Engineer: How does a small protein hold a surface that mixes nonpolar side chains, exposed backbone and charged groups? The target is methylated-DNA--[protein]-cysteine S-methyltransferase, and the binder is a 94-residue minibinder.

Target sequence: MNSFYESCYKVLKKVPKGKVTTYKEIARALGSKAYRAVGTAMNKNPYAPIVPCHRVINSNGELGGFASGLKNKIKILKSEGIEIKNNKIDLNKYFYKLK

Starting binder: MSREERKKALKELLEDPKYKRIVEIAEKAGSIEKLKRRFKELESEKYRKNAKEIAELAIKSVEEIDPEVYPPSDLASYALMSEYLAKLIVEEEQ

Predicted structure:
Amino acid sequence: MNSFYESCYKVLKKVPKGKVTTYKEIARALGSKAYRAVGTAMNKNPYAPIVPCHRVINSNGELGGFASGLKNKIKILKSEGIEIKNNKIDLNKYFYKLK
Amino acid sequence: MSREERKKALKELLEDPKYKRIVEIAEKAGSIEKLKRRFKELESEKYRKNAKEIAELAIKSVEEIDPEVYPPSDLASYALMSEYLAKLIVEEEQ
């Protein structure tokens, strides 16, 4: 585990149930352009689901990947009240801006 | 969260039937054993502070962890964070 991944987890744990963020937004919140490294951090997350890597999607609203598979990601997000249509989430409705 | 509040919350969690079911599912799937190897890094001093904070969130979150929704790997991760916090409580002030 490296310190960049731990920084990702610190900001991600703030994203509440029923909301999502993006790989790009996490990178921005950390002052970084390394959104691919954020993706790696999500895949290696040892703190799931308390650090909610399932709530991280692409900035175009597409779901992206998930360590336990896309079907599980969809199931969890739907259980949180998030509407998913054509494997996309409406960021205007569900986006949580990191501080 | 005070040390005494953590001990009480952890005791209540370990007795919670929902928590026991989470552990049962994760163990039956073999997910606990697999994740223990990944959790060894969390025992290092440089990650200890962040892991402790997250584990404290975990023990307060059992009602949000539906064993019928989350995959066994997530259930195992949750269970190991609770076990990790128990170890920290024993070690931290002894």

Analyst: It has to cover a proline-containing loop while accommodating lysines and glutamates on neighbouring helices. All structures and outcomes here are computed predictions, plausible but unverified by measurement. Residues are the binder's unless assigned to the target.

Engineer: What do N50→W, I65→Y and Y70→L do?

Analyst: Together they are predicted to be very harmful. W50 on helix 4 reaches target Y9, K13 and Y47 but gives up a hydrogen bond to target E6, and E53 loses its salt bridge to target K13. Extra packing may not repay those polar losses.

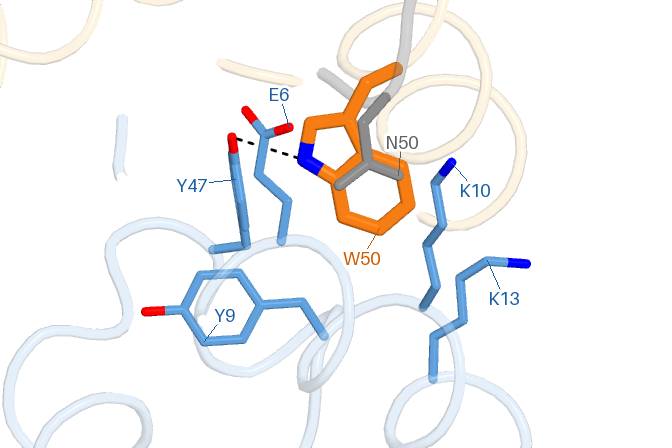
N50→W, old side chain gray and new orange, with target E6, Y9, K10, K13 and Y47 in blue. Throughout, dashed lines are the polar contacts of just the one model drawn; a bond that most other predictions lack is treated as absent in the text.

Engineer: From the start again, R38→E, E53→D and M81→V?

Analyst: This variant is far inferior by the score. D53 keeps the salt bridge, but E38 on helix 3 loses arginine's hydrogen bond to the target K44 backbone. On helix 5, the shorter V81 no longer reaches target Y47.

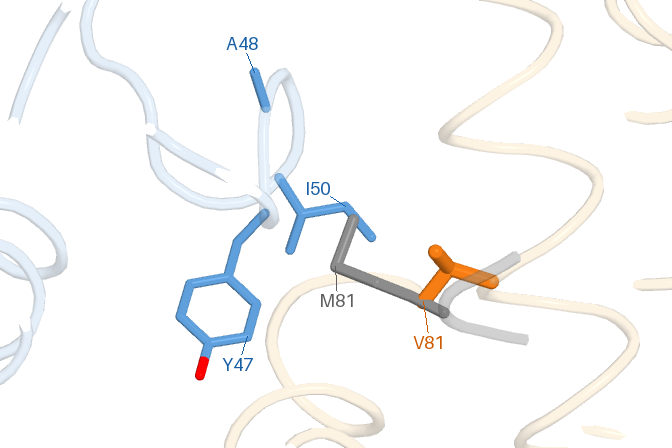
M81→V with target Y47, A48 and I50.

Engineer: R38→P, L42→M and Y78→L?

Analyst: The set is predicted to be very harmful. L78 still covers target I50, but the bond to target K44 disappears and M42 leaves target Y47. Proline may also distort helix 3.

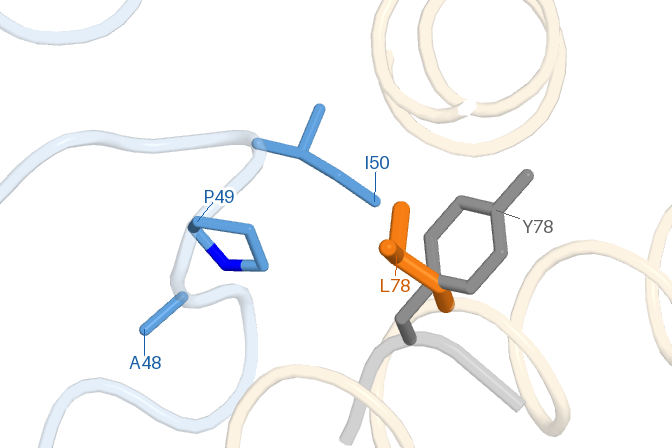
Y78→L with target A48, P49 and I50.

Engineer: How about R38→Q, E41→I and I54→V?

Analyst: That is inferior by the score. Neither Q38 nor I41 holds a contact. Valine, one carbon smaller than isoleucine, keeps target Y47 but loses target I50 and V51, suggesting an underfilled patch.

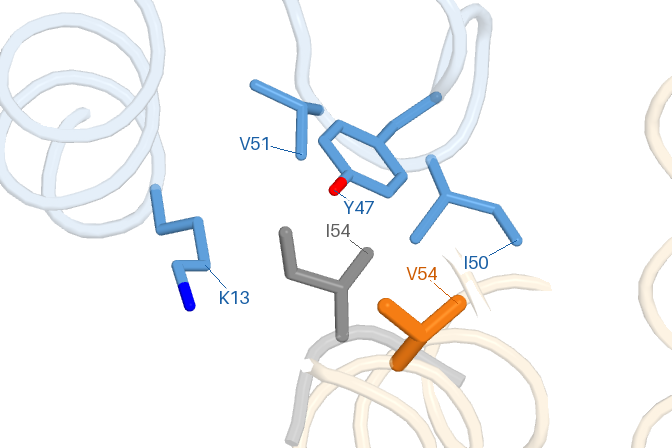
I54→V with target Y47, I50 and V51.

Engineer: R38→E, E41→L and D74→Q?

Analyst: These are predicted to be harmful. Q74 rests against target P49 as aspartate does, while position 38 again loses its backbone bond, which a carboxylate cannot donate.

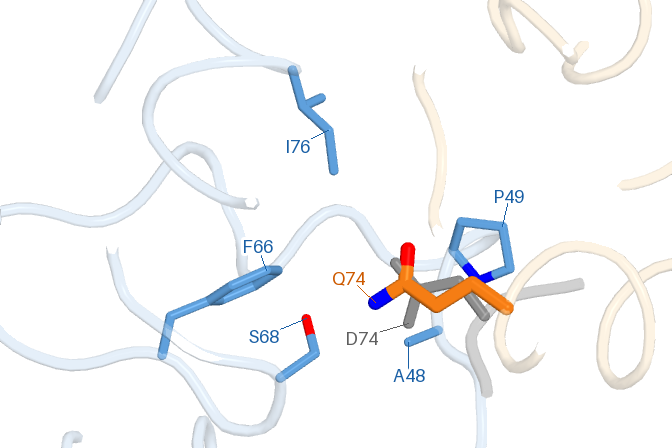
D74→Q with target A48, P49 and I76.

Engineer: N50→Q, A51→L and I59→V?

Analyst: This variant is superior by the score and becomes the running best. The longer Q50 hydrogen-bonds to both the side chain and backbone of target E6. L51 only grazes target Y47, and V59 has no steady contact. Glutamine's reach is a plausible explanation, though the mutations are not separated.

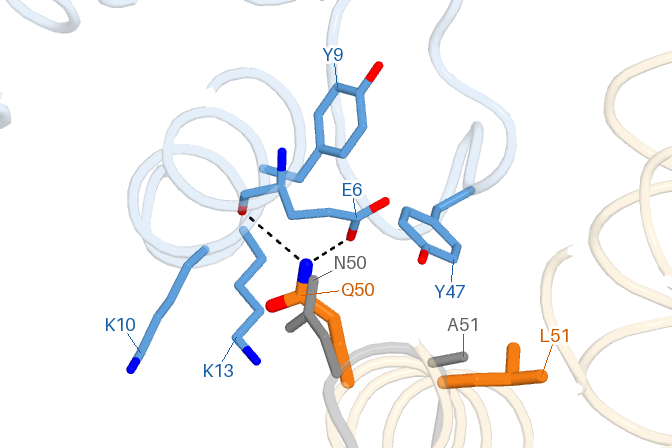
N50→Q and A51→L with target E6, K10 and Y47.

Engineer: On that background, Q50→E, E68→H and Y70→R?

Analyst: They are predicted to be very harmful, and no reliable binding arrangement emerges. E50 might repel target E6, while R70 puts a charge where tyrosine covers target P49 and I76.

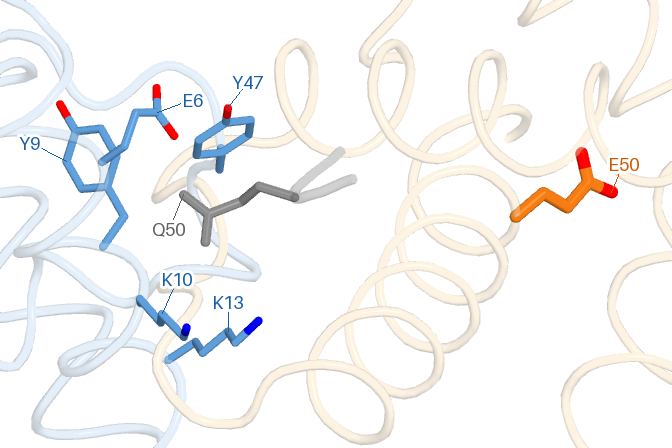
Q50→E laid onto the earlier pose, with target E6, K10 and Y47.

Engineer: E15→K, L35→K and D74→T?

Analyst: The score is about level, so they are not kept. T74 adds packing against target A48, but S77 loses its bond to the target P46 backbone, and gains may offset losses. Neither lysine makes firm contact.

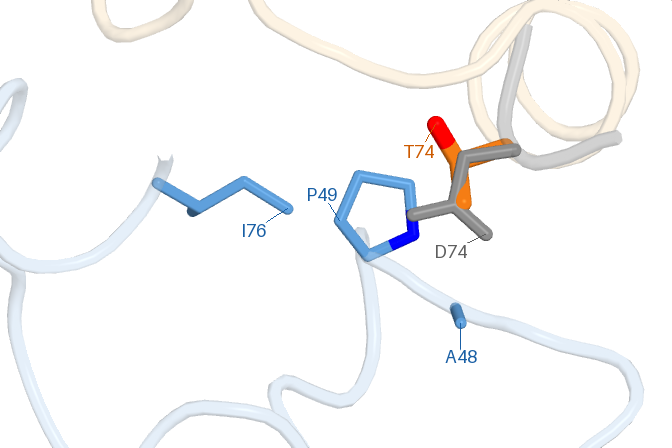
D74→T with target A48, P49 and I76.

Engineer: And D74→T with S31→A and M81→I?

Analyst: The combination is predicted to be harmless, without displacing the running best. T74 again adds target A48, while I81 keeps target Y47 and releases target I50. A31 lies off the interface.

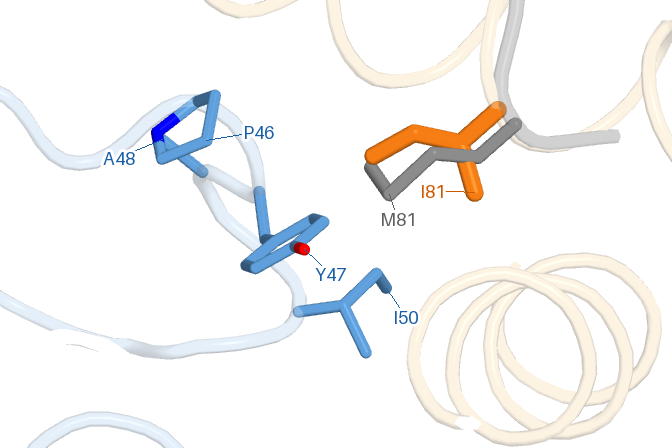
M81→I with target P46, Y47 and I50.

Engineer: K46→N, E53→Y and D74→E?

Analyst: By the score, that is far inferior. E74 gains a hydrogen bond to target S68, but Y53 merely brushes target K13. Losing that charge pair may matter, as may the lost packing along helix 3.

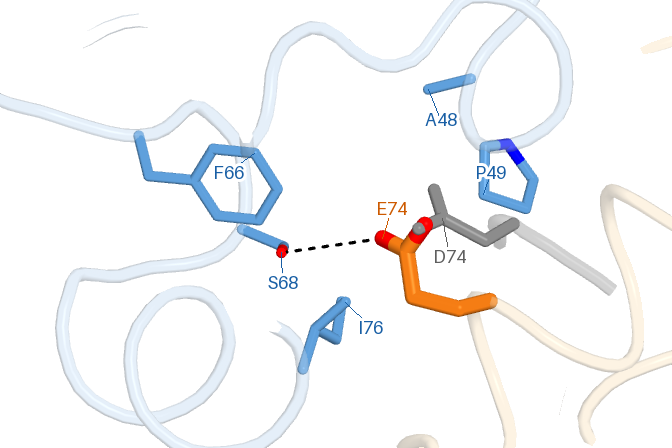
D74→E with target P49, S68 and I76.

Engineer: What of S61→L, S77→K and Y78→F?

Analyst: They are predicted to be very harmful, leaving the binder's placement uncertain. The small S77 bonds to the backbone of target P46 and A48, and lysine probably cannot fit that role.

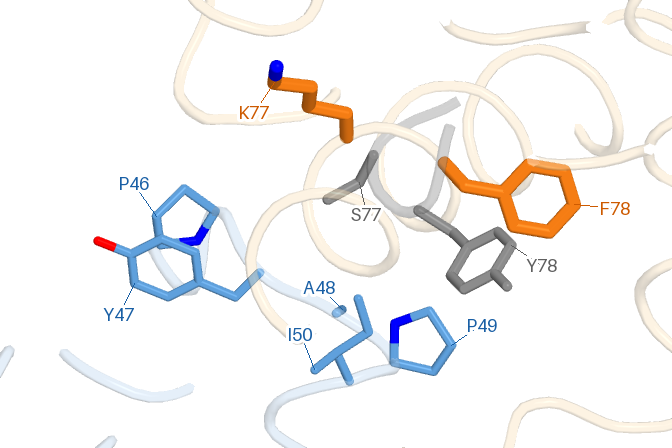
S77→K and Y78→F with target P46, A48 and I50.

Engineer: L57→V, S61→V and D74→F?

Analyst: This variant is far inferior by the score. The binder shifts, and none of the new side chains holds a contact. Shortening L57, which covers target I50, or adding bulk beside target P49 could be responsible.

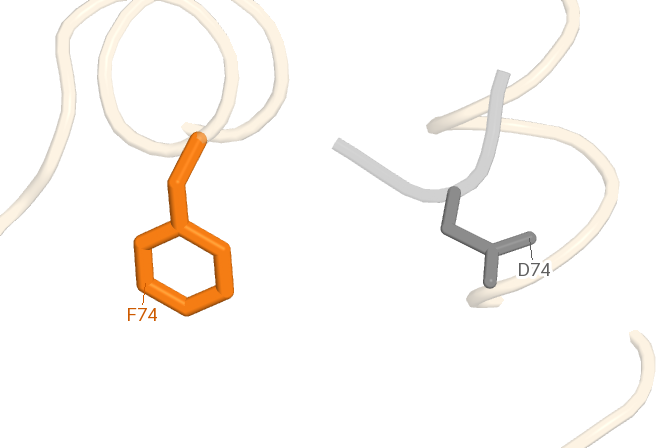
D74→F, with the old binder laid onto the new pose and no target residue close enough to draw.

Engineer: Q50→N, L51→A and M81→I?

Analyst: These are predicted to be harmful. N50 bonds to target Y47 instead of target E6, and A51 loses touch. Since M81→I is tolerated in an earlier variant, the two reversions are the likelier cause.

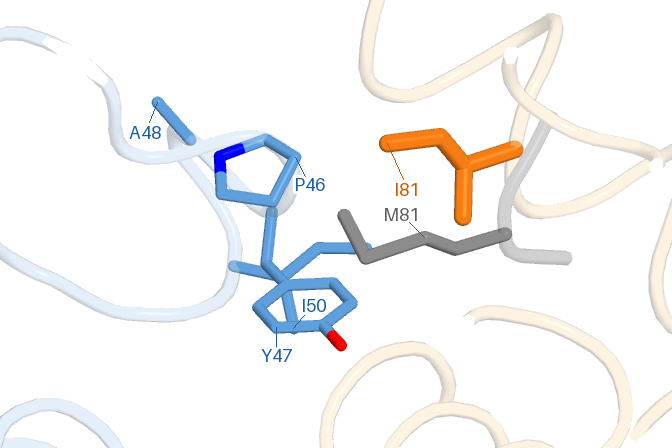
M81→I with target Y47, A48 and I50.

Engineer: A9→L, M81→I and S82→I?

Analyst: The result is superior by the score, and all three carry into the running best. I81 lies against target Y47, while elsewhere L57 gains target K13 and Y70 bonds to target E80. L9 and I82 have no steady target contact. They might stabilize the binder's fold, but the contacts do not settle the cause.

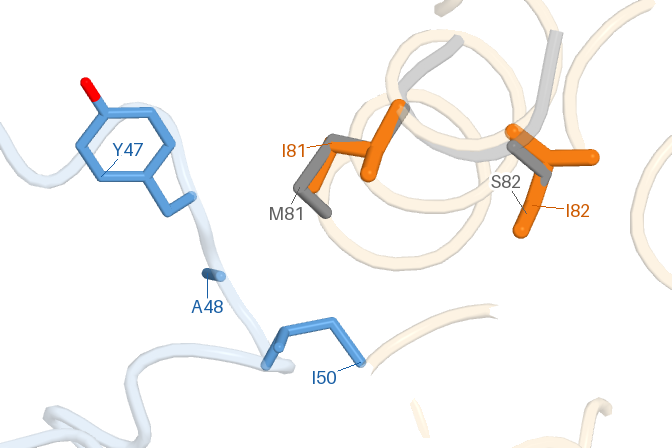
M81→I and S82→I with target Y47, A48 and I50.

Engineer: From there, K46→H, I54→E and S77→Y?

Analyst: That set is predicted to be very harmful. Y77 trades serine's backbone bonds for packing, and E54 brings a charge against target Y47 and I50. Both changes probably leave polar groups poorly satisfied.

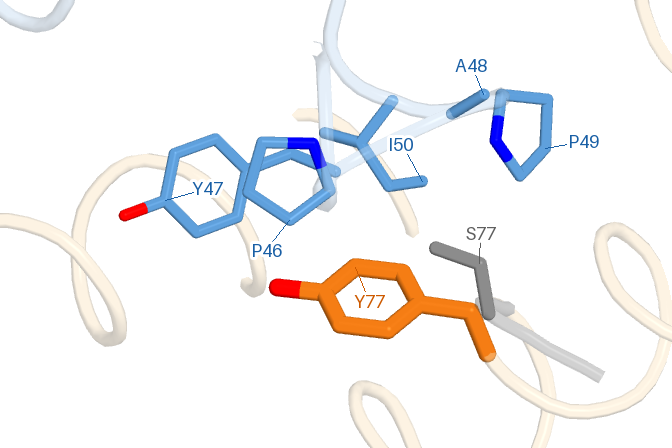
S77→Y with target P46, Y47, A48 and I50.

Engineer: I54→E with P71→Q and D74→Y instead?

Analyst: It is far inferior by the score. E54 forms a salt bridge with target K13, Q71 bonds to target S68, and Y74 packs broadly. Yet position 54 abandons target I50 and V51, nonpolar coverage that the new contacts apparently cannot replace.

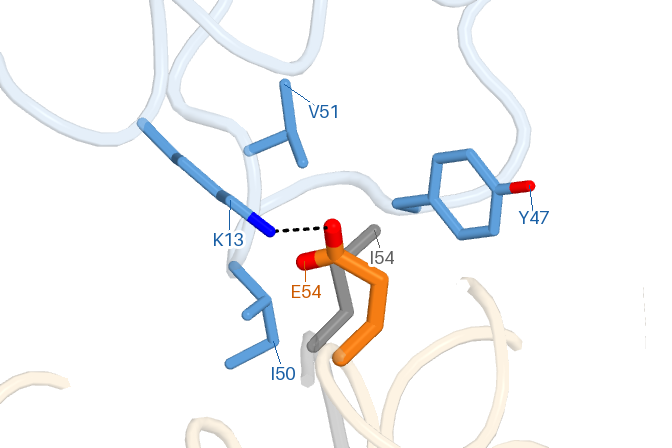
I54→E with target K13, Y47, I50 and V51.

Engineer: Binder Y47→F, V69→K and I81→M?

Analyst: They are predicted to be very harmful. The binder moves, all three positions lose contact, and Q50 releases target E6. Methionine serves at 81 in earlier designs, so suspicion falls on the missing hydroxyl or on placing lysine near target K75.

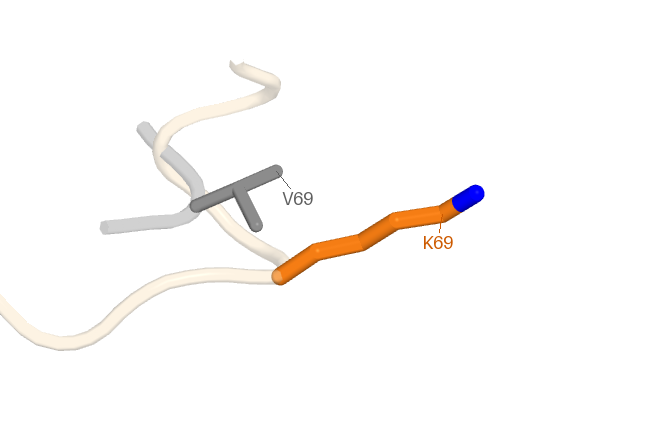
V69→K, with the old binder laid onto the new pose and no target residue near enough to show.

Engineer: D16→N, R38→L and L51→E?

Analyst: By the score, this is far inferior. N16 is off the interface, and R38 only skims target K44 in the running best. L51 sits against target Y47 there, so losing that packing with glutamate may contribute.

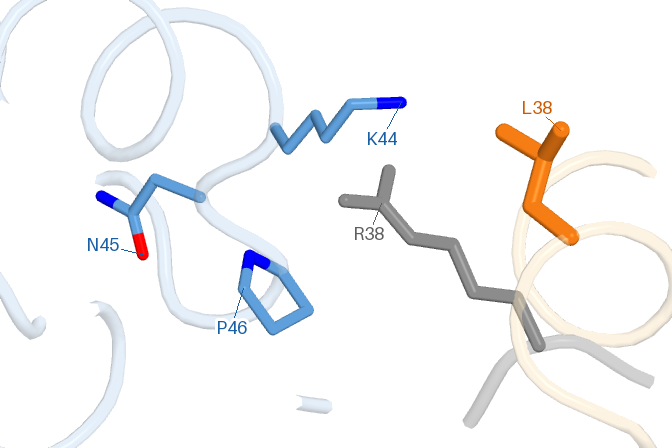
R38→L with target K44, N45 and P46.

Engineer: R38→K, binder Y47→K and V69→W?

Analyst: These are predicted to be very harmful, with no dependable complex to inspect. Tryptophan may crowd valine's place among target K75, I76 and S79, and K47 removes the ring that lies against target E6.

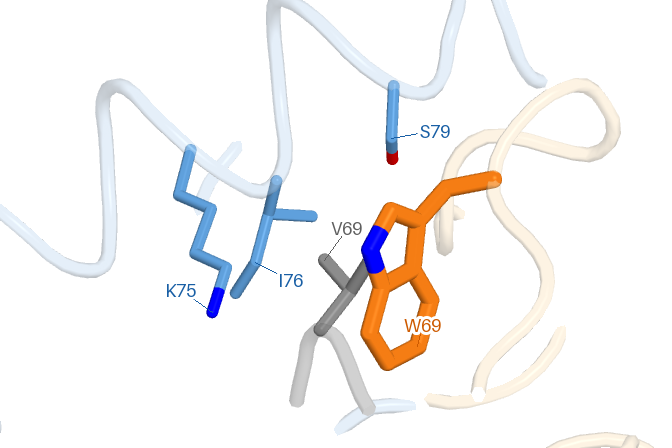
V69→W laid onto the earlier pose, with target K75, I76 and S79.

Engineer: Which design is best overall?

Analyst: The one carrying A9→L, N50→Q, A51→L, I59→V, M81→I and S82→I. It is far superior to the start by the score, and its interface is confidently predicted.

Final binder: MSREERKKLLKELLEDPKYKRIVEIAEKAGSIEKLKRRFKELESEKYRKQLKEIAELAVKSVEEIDPEVYPPSDLASYALIIEYLAKLIVEEEQ

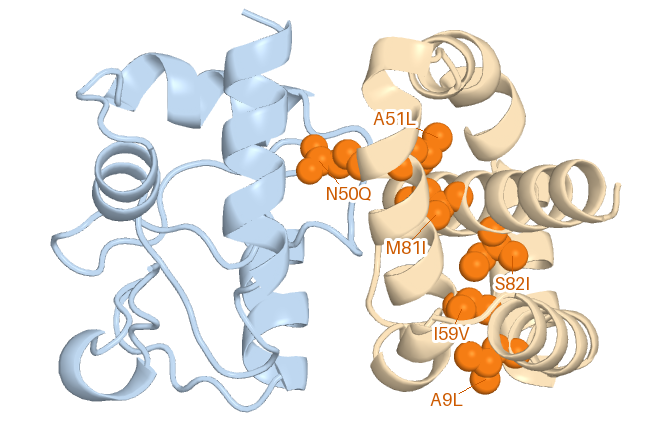
The final complex, target pale blue and binder pale orange, with side chains that differ from the start as orange spheres.

Engineer: What does this target want from a binder?

Analyst: The predictions favor nonpolar cover for the target loop from P46 to V51, supplied by binder L42, L51, I54, L57, A58, Y78 and I81, with a small serine at 77 bonding to the loop's backbone. Beside that, they favor glutamine at 50 and tyrosine at 47 against target E6, and an acid at 53 facing target K13. In the binder's loop, compact V69 and aromatic Y70 cover target I76. Position 74 accepts aspartate or threonine, and 81 methionine or isoleucine.

They disfavor variants with charge at 51, 54, 69 or 70, bulk at 69, 74 or 77, or a replacement for R38. Because the mutations come in groups, each of these preferences remains an inference.